# Building a Minibinder Against a Cytochrome b5-like Protein

The surface to be covered is a groove on a cytochrome b5-like protein from the mussel *Mytilus*. Its floor is greasy, lined with aromatic and aliphatic side chains, while acidic residues and histidines sit among them and glycine-rich loops border one side. The binder is a 72-residue minibinder that meets this groove with its first and third helices.

Everything below is computed, not measured: a structure prediction model supplied the poses, and each effect came from comparing its interface scores between designs. Whether any of these proteins really binds is unknown.

Target sequence: MSATLRRVHQADSCIISPTTEVVNVQTSKYTLTEVADHQDMTSCWIIIENKVYDVTKFLFEHPGGYDILLEHAGRDATCAFEDVGHSRDAIQILQDYCIGDVIKNK

Starting binder sequence: SSEEDRLFGMIMVLGLELLIMSDEEKYAKIKEMIEELEERAKKTKSPRMKELYERAKKWYEEELKEIEARMQ

Here is the predicted structure of the unmutated complex.
Amino acid sequence: MSATLRRVHQADSCIISPTTEVVNVQTSKYTLTEVADHQDMTSCWIIIENKVYDVTKFLFEHPGGYDILLEHAGRDATCAFEDVGHSRDAIQILQDYCIGDVIKNK
Amino acid sequence: SSEEDRLFGMIMVLGLELLIMSDEEKYAKIKEMIEELEERAKKTKSPRMKELYERAKKWYEEELKEIEARMQ
Repeated sequence: MSATLRRVHQADSCIISPTTEVVNVQTSKYTLTEVADHQDMTSCWIIIENKVYDVTKFLFEHPGGYDILLEHAGRDATCAFEDVGHSRDAIQILQDYCIGDVIKNK
Repeated sequence: SSEEDRLFGMIMVLGLELLIMSDEEKYAKIKEMIEELEERAKKTKSPRMKELYERAKKWYEEELKEIEARMQ
């Protein structure tokens, strides 16, 4: 009697605190078609190594160069990113923009 | 093309790095990028790539002016 009621209460309380579990860490999944729909100033996504990055705010910080970036938006930019070479800092900063993974079903 | 993809990568990587730099560091890195774009514009055989390099250079020159204004 009491044990069952107690489990329900504690489960509800523990689940409400999103900061105690990193379960919401960028686990959404997107098709290539969904990513391709995000290639303008209001929403710009790119794919690097099977992960999707929302770089829309990044465009706002560099408004003059966005047209070149937008021509590659909505696409897989893995080779372009790897070809240039990147610092550990660039990789770490990029993770702040990650919103999920690409689905291979397409 | 691979040359166009490389330009995209150059812009993307520099843009990420700039997010954690001071205005003085940004100024130095952007000047280096402008010089690189100018050299590439002179070497490329592609009229399209020459236009893209010069457009990117203009964009960075405007950014440099904004940074200079902040540094007074």

In the starting pose, the binder's helix 1 laid Phe8, Met12, Val13 and Leu16 along the greasy floor, near the target's Phe58, Leu69, Phe81 and Leu94. From helix 3, Arg48 and Arg55 paired with the target's Glu71 and Asp67, and Trp59 covered the loop at Gly64. This design was the first template. Each variant below was compared with the template of its moment, so try to predict the result from each heading before reading on.

## Arg6 to Asn and Val13 to Thr

What Arg6 to Asn with Val13 to Thr did, basically, was leave predicted binding about as it was, so the template was kept. Both positions are on helix 1. Arg6 had only brushed the target's Asp83 and Val84, whereas Asn6 formed a hydrogen bond to Asp83. Val13 had rested on Phe81, Val84 and His86, and Thr13 touched that area only lightly. A likely reading is that the new polar contact offset the weaker greasy one.

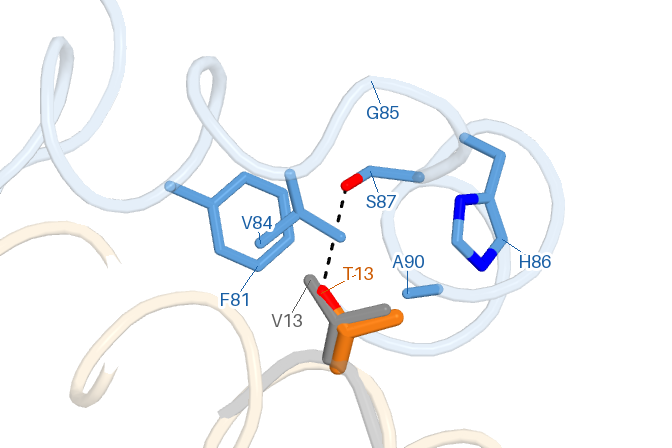
Val13 to Thr, with the old side chain in gray, the new one in orange and target residues including Phe81, Val84 and His86 in blue. These views use one predicted model apiece and draw its polar contacts as dashes; the text goes by what most predictions agree on, which may be fewer bonds.

## Glu4 to Ser and Trp59 to Asn

With Glu4 to Ser and Trp59 to Asn in place, the complex was predicted to form more readily, and this variant became the template. Glu4, near the start of helix 1, had sat close to the target's Glu71, two like charges together; Ser4 is neutral, and removing that repulsion probably helped. On helix 3, Trp59 had spread over His62, Pro63, Gly64 and Gly65. Asn59 covered only Gly64 but kept the hydrogen bond to its backbone. The mutations came together, so their shares are unknown.

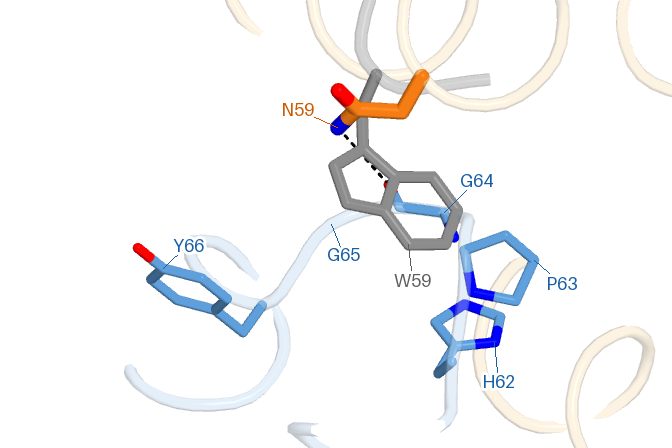
Trp59 to Asn beside the target's His62, Pro63, Gly64 and Gly65.

## Leu16 to Gln and Leu18 to Phe

Incorporating Leu16 to Gln and Leu18 to Phe was predicted to reduce affinity sharply, and the template stood. Leu16, midway along helix 1, had been surrounded by the target's Phe58, Phe81, Ala90, Ile93 and Leu94, while Leu18 had touched Pro63. The model could not place the variant reliably, so there are no new contacts to interpret. Putting a polar glutamine among such greasy neighbors is a plausible cause.

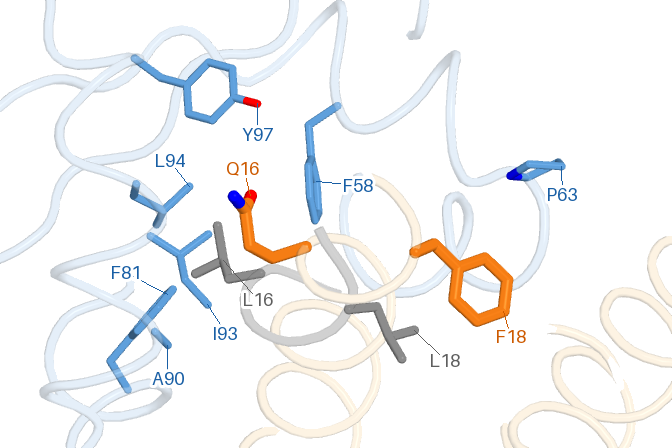
Leu16 to Gln and Leu18 to Phe, with target residues including Phe58, Pro63, Phe81, Ile93 and Leu94.

## Asp5 to Asn and Met10 to Val

Judged against the template, Asp5 to Asn with Met10 to Val conferred no real change in predicted binding, and neither mutation was carried forward. On helix 1, Asn5 kept what Asp5 had: a hydrogen bond to the target's His72 and contact with Ala80. Met10 had leaned on Val84, and the shorter Val10 only grazed it. Position 5 apparently did not need its negative charge, and position 10 seemed to contribute little.

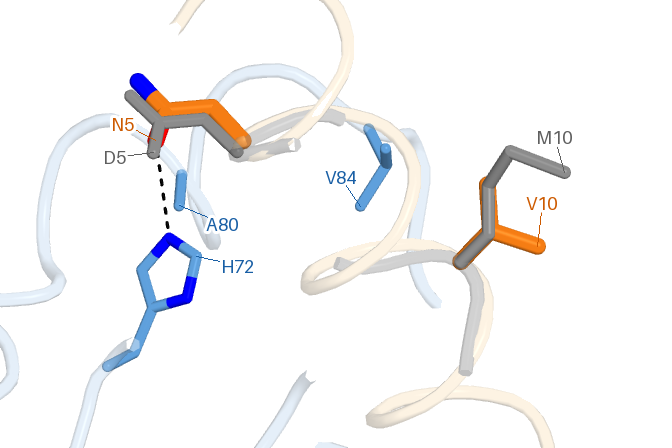
Asp5 to Asn and Met10 to Val near the target's His72, Ala80 and Val84.

## Leu16 to Met and Leu18 to Arg

So, the Leu16 to Met and Leu18 to Arg variant versus the template: the variant was predicted to bind more weakly, and the template stayed. Met16 kept most of the greasy neighborhood but lost the target's Phe81. Arg18 exchanged Leu18's contact with Pro63 for contact and a hydrogen bond with His62. Binder residues Tyr60 and Glu63 also let go of Pro63. Losing greasy contact probably cost more than the new hydrogen bond returned, though the mutations cannot be separated.

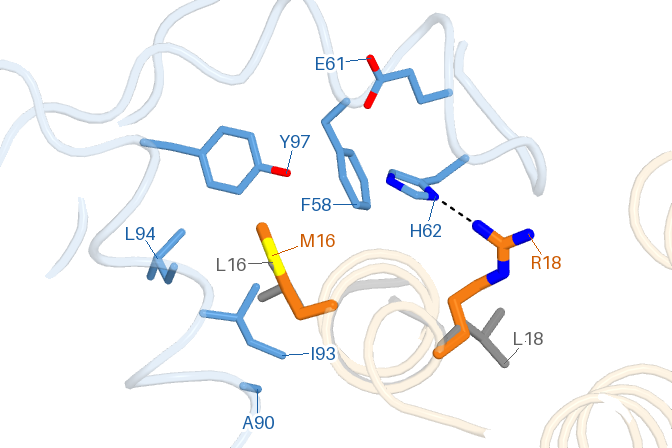
Leu16 to Met and Leu18 to Arg, with target residues including Phe58, His62, Ala90, Ile93 and Leu94.

## Met12 to Phe and Leu52 to Phe

What Met12 to Phe with Leu52 to Phe did, basically, was boost predicted binding, and both mutations entered the template. Met12, in the middle of the helix 1 face, had touched the target's Phe58, Leu69 and Phe81. Phe12 kept these and added Ile46, Val55 and Leu94. On helix 3, Leu52 had made only slight contact with Ile68, while Phe52 lay against Asp67, Ile68 and Glu71. Larger aromatic rings probably filled space that the smaller side chains had left, but the credit is shared.

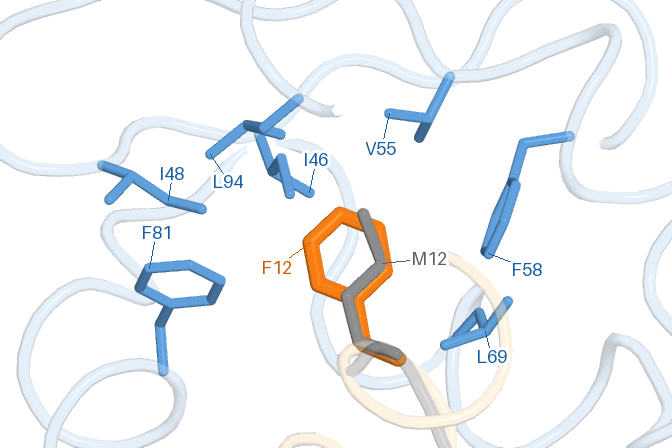
Met12 to Phe among target residues including Ile46, Val55, Phe58, Leu69, Phe81 and Leu94.

## Phe8 to Leu and Phe52 to Tyr

With Phe8 to Leu and Phe52 to Tyr, the complex was predicted to form less readily, so the template was unchanged. On helix 1, Phe8 had rested on the target's Leu69, His72, Ala77 and Ala80; the smaller Leu8 lost Ala77 and reached Ile68 instead. On helix 3, Tyr52 kept all of Phe52's contacts and gained a hydrogen bond to Glu71. The loss of bulk at position 8 is one possible cause, but the pairing leaves this open.

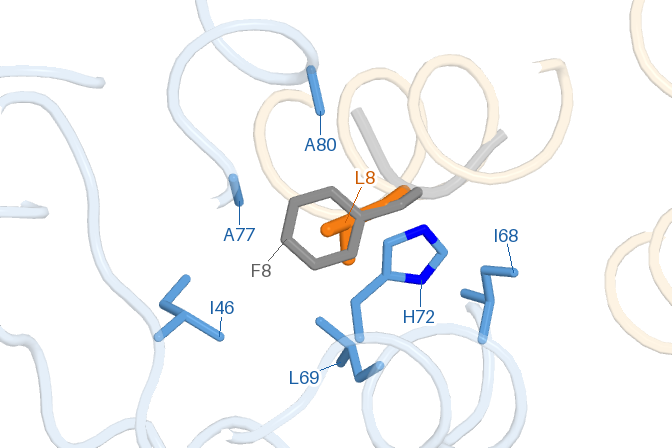
Phe8 to Leu with target residues including Ile68, Leu69, His72, Ala77 and Ala80.

## Ser4 to Tyr and Val13 to Met

Incorporating Ser4 to Tyr and Val13 to Met was predicted to reduce affinity by a wide margin, and the template remained. Tyr4 gained contact with the target's Ile68, Glu71 and His72, where Ser4 had made little. Met13 kept Phe81 and Val84 but exchanged His86 for Ala90. Meanwhile the binder's Phe52 lost its hold on Asp67 and Ile68. Adding bulk may have disturbed neighboring contacts, but the contacts alone do not explain so large a drop.

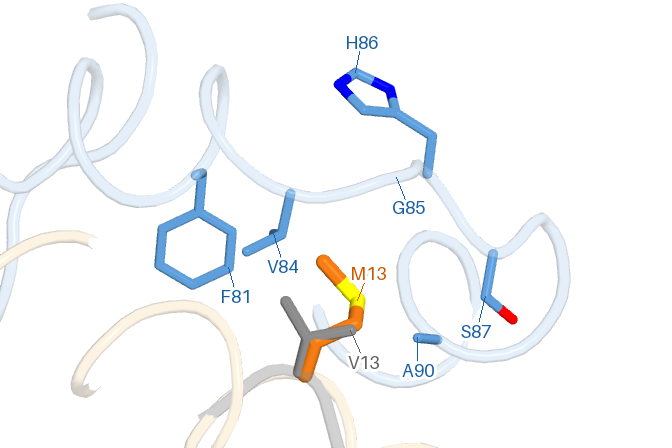
Val13 to Met near target residues including Phe81, Val84, His86 and Ala90.

## Ser4 to Tyr and Phe52 to Leu

Judged against the template, Ser4 to Tyr with Phe52 to Leu conferred diminished predicted binding and was not adopted. Tyr4 touched the target's Glu71 and His72, and its side chain formed a hydrogen bond to the backbone of Ile68. Leu52, however, fell back to a faint touch on Ile68, giving up Asp67 and Glu71. The smaller side chain at position 52 is a likely contributor, though Tyr4 may have played a part.

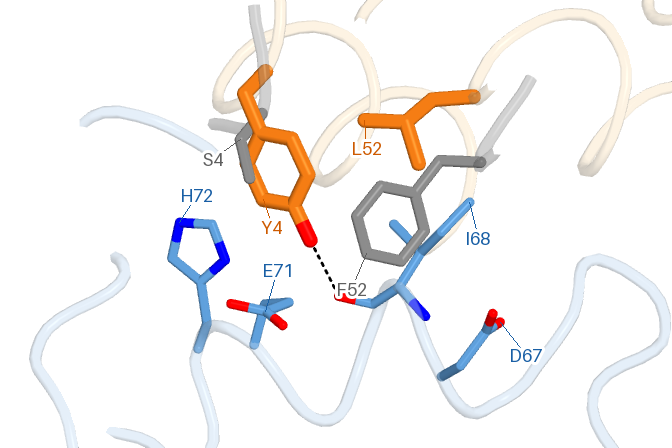
Ser4 to Tyr and Phe52 to Leu beside the target's Asp67, Ile68, Glu71 and His72.

## Leu16 to Pro and Arg48 to Glu

So, the Leu16 to Pro and Arg48 to Glu variant versus the template: the variant was predicted to bind far more weakly, and the template held. Leu16 had been set among the target's Phe58, Ala90, Ile93 and Leu94, and Arg48 had formed a salt bridge with Glu71. The model found no dependable placement for the variant. Proline disrupts helices, and Glu48 would bring a negative charge toward Glu71; either could have contributed.

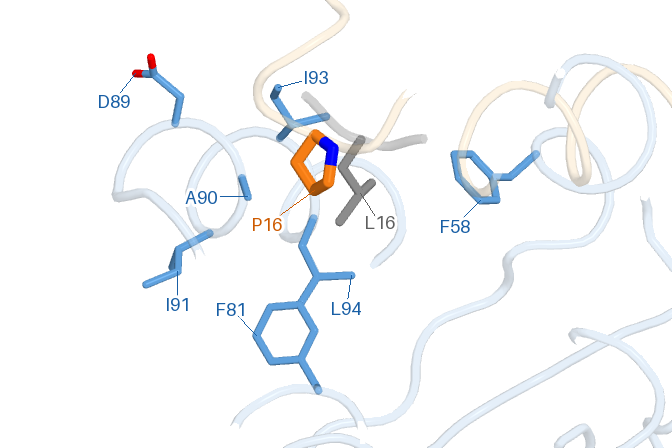
Leu16 to Pro, laid onto the earlier design's pose, with target residues including Phe58, Phe81, Ala90, Ile93 and Leu94.

## Ile11 to Tyr and Glu17 to Tyr

What Ile11 to Tyr with Glu17 to Tyr did, basically, was reduce predicted binding severely, so the template kept Ile11 and Glu17. Both are on helix 1. Ile11 had touched the target's His62, Gly64 and Ile68; Tyr11 kept these, added Gly65 and Leu69, and formed a hydrogen bond to the backbone of Gly64. Tyr17 retained hydrogen bonding to Ser87, as Glu17 had, and added contact with Ala90. The contacts grew richer, so they do not explain the loss.

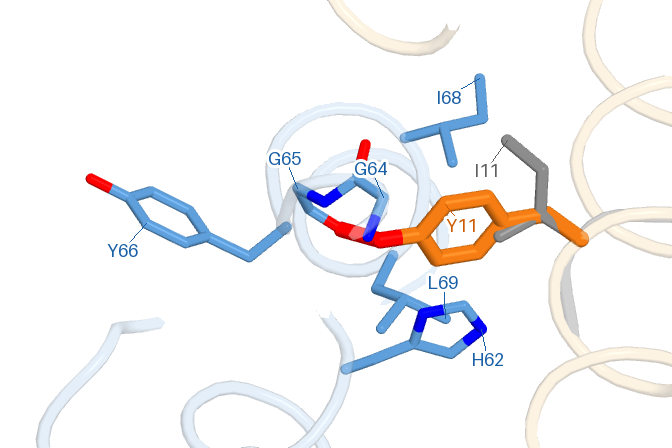
Ile11 to Tyr with target residues including His62, Gly64, Gly65, Ile68 and Leu69.

## Leu19 to Lys and Arg55 to Asn

With Leu19 to Lys and Arg55 to Asn, the complex was predicted to form more readily, and both mutations joined the template. Leu19, on helix 1, had made only light contact with the target's Phe58, Ile93 and Tyr97. Lys19 rested firmly on Phe58 and Ile93, formed a salt bridge with Glu61 and hydrogen-bonded to Tyr97. On helix 3, Asn55 replaced Arg55's salt bridge to Asp67 with a hydrogen bond. Lysine's positive charge suits Glu61, a probable part of the gain, though the mutations were not tested apart.

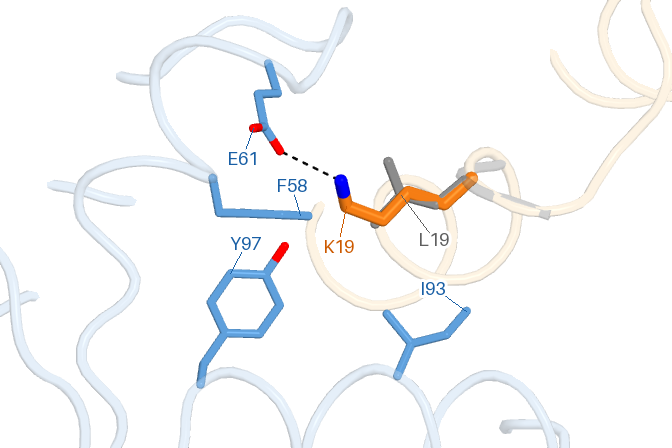
Leu19 to Lys beside the target's Phe58, Glu61, Ile93 and Tyr97.

## Met10 to Lys and Asn55 to Asp

Incorporating Met10 to Lys and Asn55 to Asp was predicted to reduce affinity, and the template was retained. Lys10, on helix 1, made somewhat firmer contact with the target's Val84 than Met10 had. On helix 3, Asn55 had held Asp67 by a hydrogen bond, whereas Asp55 kept no steady contact with the target. Repulsion between two acids is the likely reason for that lost contact, although Lys10 may also have affected the result.

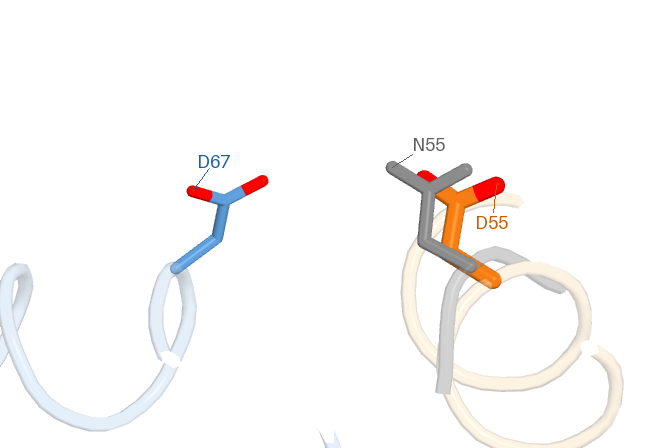
Asn55 to Asp facing the target's Asp67.

## Leu16 to Asn and Arg48 to Tyr

Judged against the template, Leu16 to Asn with Arg48 to Tyr conferred much diminished predicted binding, and neither was kept. Asn16 gained a hydrogen bond to the target's Tyr97 but lost Ala90 and Leu94, holding on to Phe58 and Ile93. On helix 3, Tyr48 replaced the salt bridge to Glu71 with a hydrogen bond. A small polar side chain probably fits this greasy pocket poorly, but the lost salt bridge could also matter.

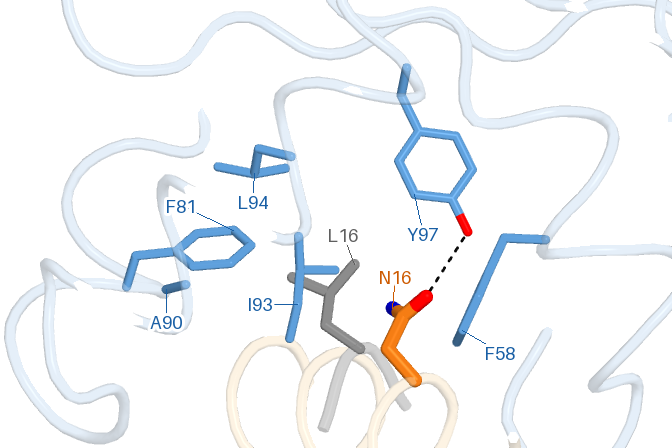
Leu16 to Asn with target residues including Phe58, Ala90, Ile93, Leu94 and Tyr97.

## Phe12 to Ile and Glu17 to Asp

So, the Phe12 to Ile and Glu17 to Asp variant versus the template: the variant was predicted to bind more weakly, and the template stayed. Ile12 held the target's Phe58, Leu69 and Phe81 but lost Ile46, Val55 and Leu94. Asp17 kept a hydrogen bond to Ser87 but lost the one to its backbone, along with contact at Ala90. Both new side chains are smaller, which probably explains the reduced reach; which one mattered more is unknown.

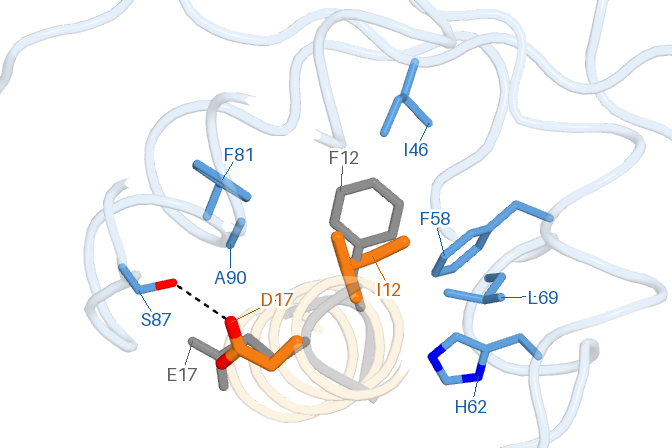
Phe12 to Ile and Glu17 to Asp with target residues including Ile46, Phe58, Leu69, Phe81, Ser87 and Ala90.

## Gly9 to Ala and Ile20 to Gln

What Gly9 to Ala with Ile20 to Gln did, basically, was reduce predicted binding, and the template was left alone. Both sit on helix 1. Ala9 made firmer contact with the target's Ala80 and Val84 than Gly9 had, while the binder's Phe8 lost Ala80. Gln20 kept Ile93 but gave up Asp89. Exchanging a greasy side chain for a polar one beside Ile93 is a plausible cost, though Ala9 may share the blame.

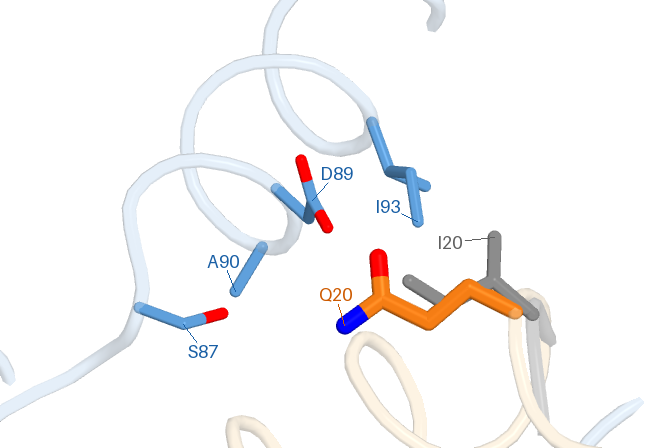
Ile20 to Gln near the target's Ser87, Asp89, Ala90 and Ile93.

## Phe8 to His and Asn59 to Tyr

With Phe8 to His and Asn59 to Tyr, the complex was predicted to form far less readily, so the template kept Phe8 and Asn59. His8 formed a hydrogen bond to the target's His72 and touched Ile68, but lost Leu69, Ala77 and Ala80. On helix 3, Tyr59 lay against Pro63 and Gly64 without Asn59's hydrogen bond to the Gly64 backbone. The whole pose also shifted. Histidine is more polar than phenylalanine and probably suits the greasy patch less well.

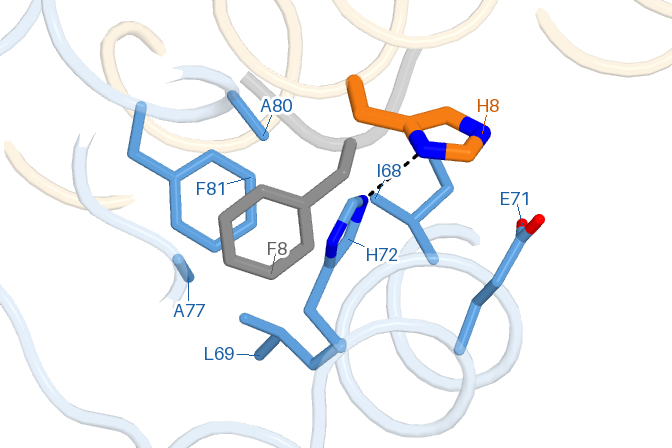
Phe8 to His with target residues including Ile68, Leu69, His72, Ala77 and Ala80.

## Gly9 to Tyr and Phe52 to Ile

Incorporating Gly9 to Tyr and Phe52 to Ile was predicted to reduce affinity greatly, and the template was unchanged. Tyr9 pressed on the target's Ala77, Ala80, Phe81 and Val84, where Gly9 had made only faint contact. The binder's Arg6 lost its hold on Asp83 and Val84. On helix 3, Ile52 kept Ile68 and Glu71 but lost Asp67. Tyr9's bulk may have crowded a close approach, though Ile52 was changed too.

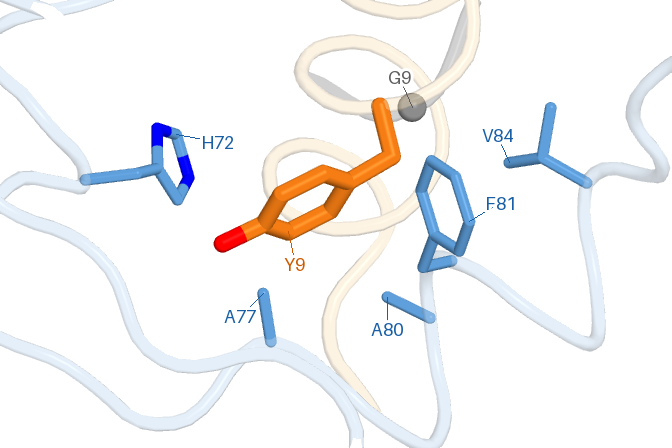
Gly9 to Tyr with the target's His72, Ala77, Ala80, Phe81 and Val84.

## The best design

The best design was the template carrying Glu4 to Ser, Met12 to Phe, Leu19 to Lys, Leu52 to Phe, Arg55 to Asn and Trp59 to Asn. It was predicted to bind far better than the starting design, with a confidently modelled interface.

Final binder sequence: SSESDRLFGMIFVLGLELKIMSDEEKYAKIKEMIEELEERAKKTKSPRMKEFYENAKKNYEEELKEIEARMQ

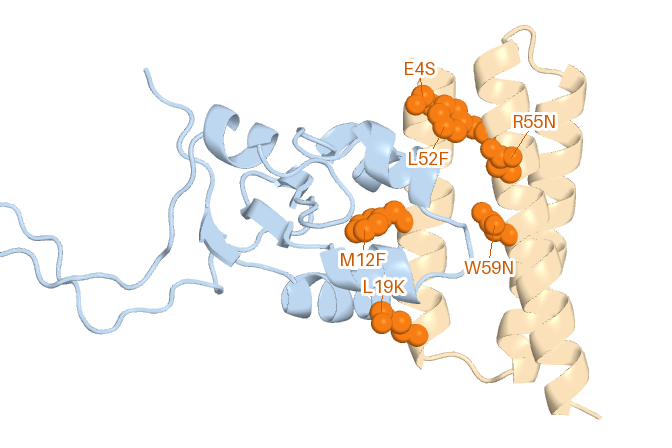
The whole final complex, with the target in pale blue, the binder in pale orange and the side chains that differ from the start as orange spheres.

## What this target wants from a binder

The predictions favor a greasy ridge on helix 1. Leu16 is its steadiest feature: every replacement tried there (glutamine, methionine, proline and asparagine) fared worse, though always alongside another mutation. Position 12 favors phenylalanine, which reaches deep among the target's Phe58, Phe81 and Leu94. Position 8 also appears to favor phenylalanine, since leucine and histidine both came with losses. Position 13 tolerated threonine, but a variant with methionine there did badly. At position 9, glycine looks safest.

Around this ridge, charge should complement the target. Lys19 suits Glu61, and Arg48 pairs with Glu71, although position 48 was only ever changed together with Leu16. At position 55, facing Asp67, asparagine appeared in an improved design and aspartate in a weakened one, so an acid there is best avoided. Likewise, Ser4 seems preferable to Glu4 near Glu71.

On helix 3, position 52 favors phenylalanine; tyrosine, leucine and isoleucine all appeared in weaker variants. Position 59 favors a compact asparagine that can hydrogen-bond to the backbone of Gly64.

The broadest lesson is caution about adding contacts. Tyrosines at positions 4, 9, 11 and 17 touched more of the target, yet every variant carrying them was predicted to be weaker. Because mutations were made in pairs, each of these preferences is a working hypothesis, best checked one mutation at a time.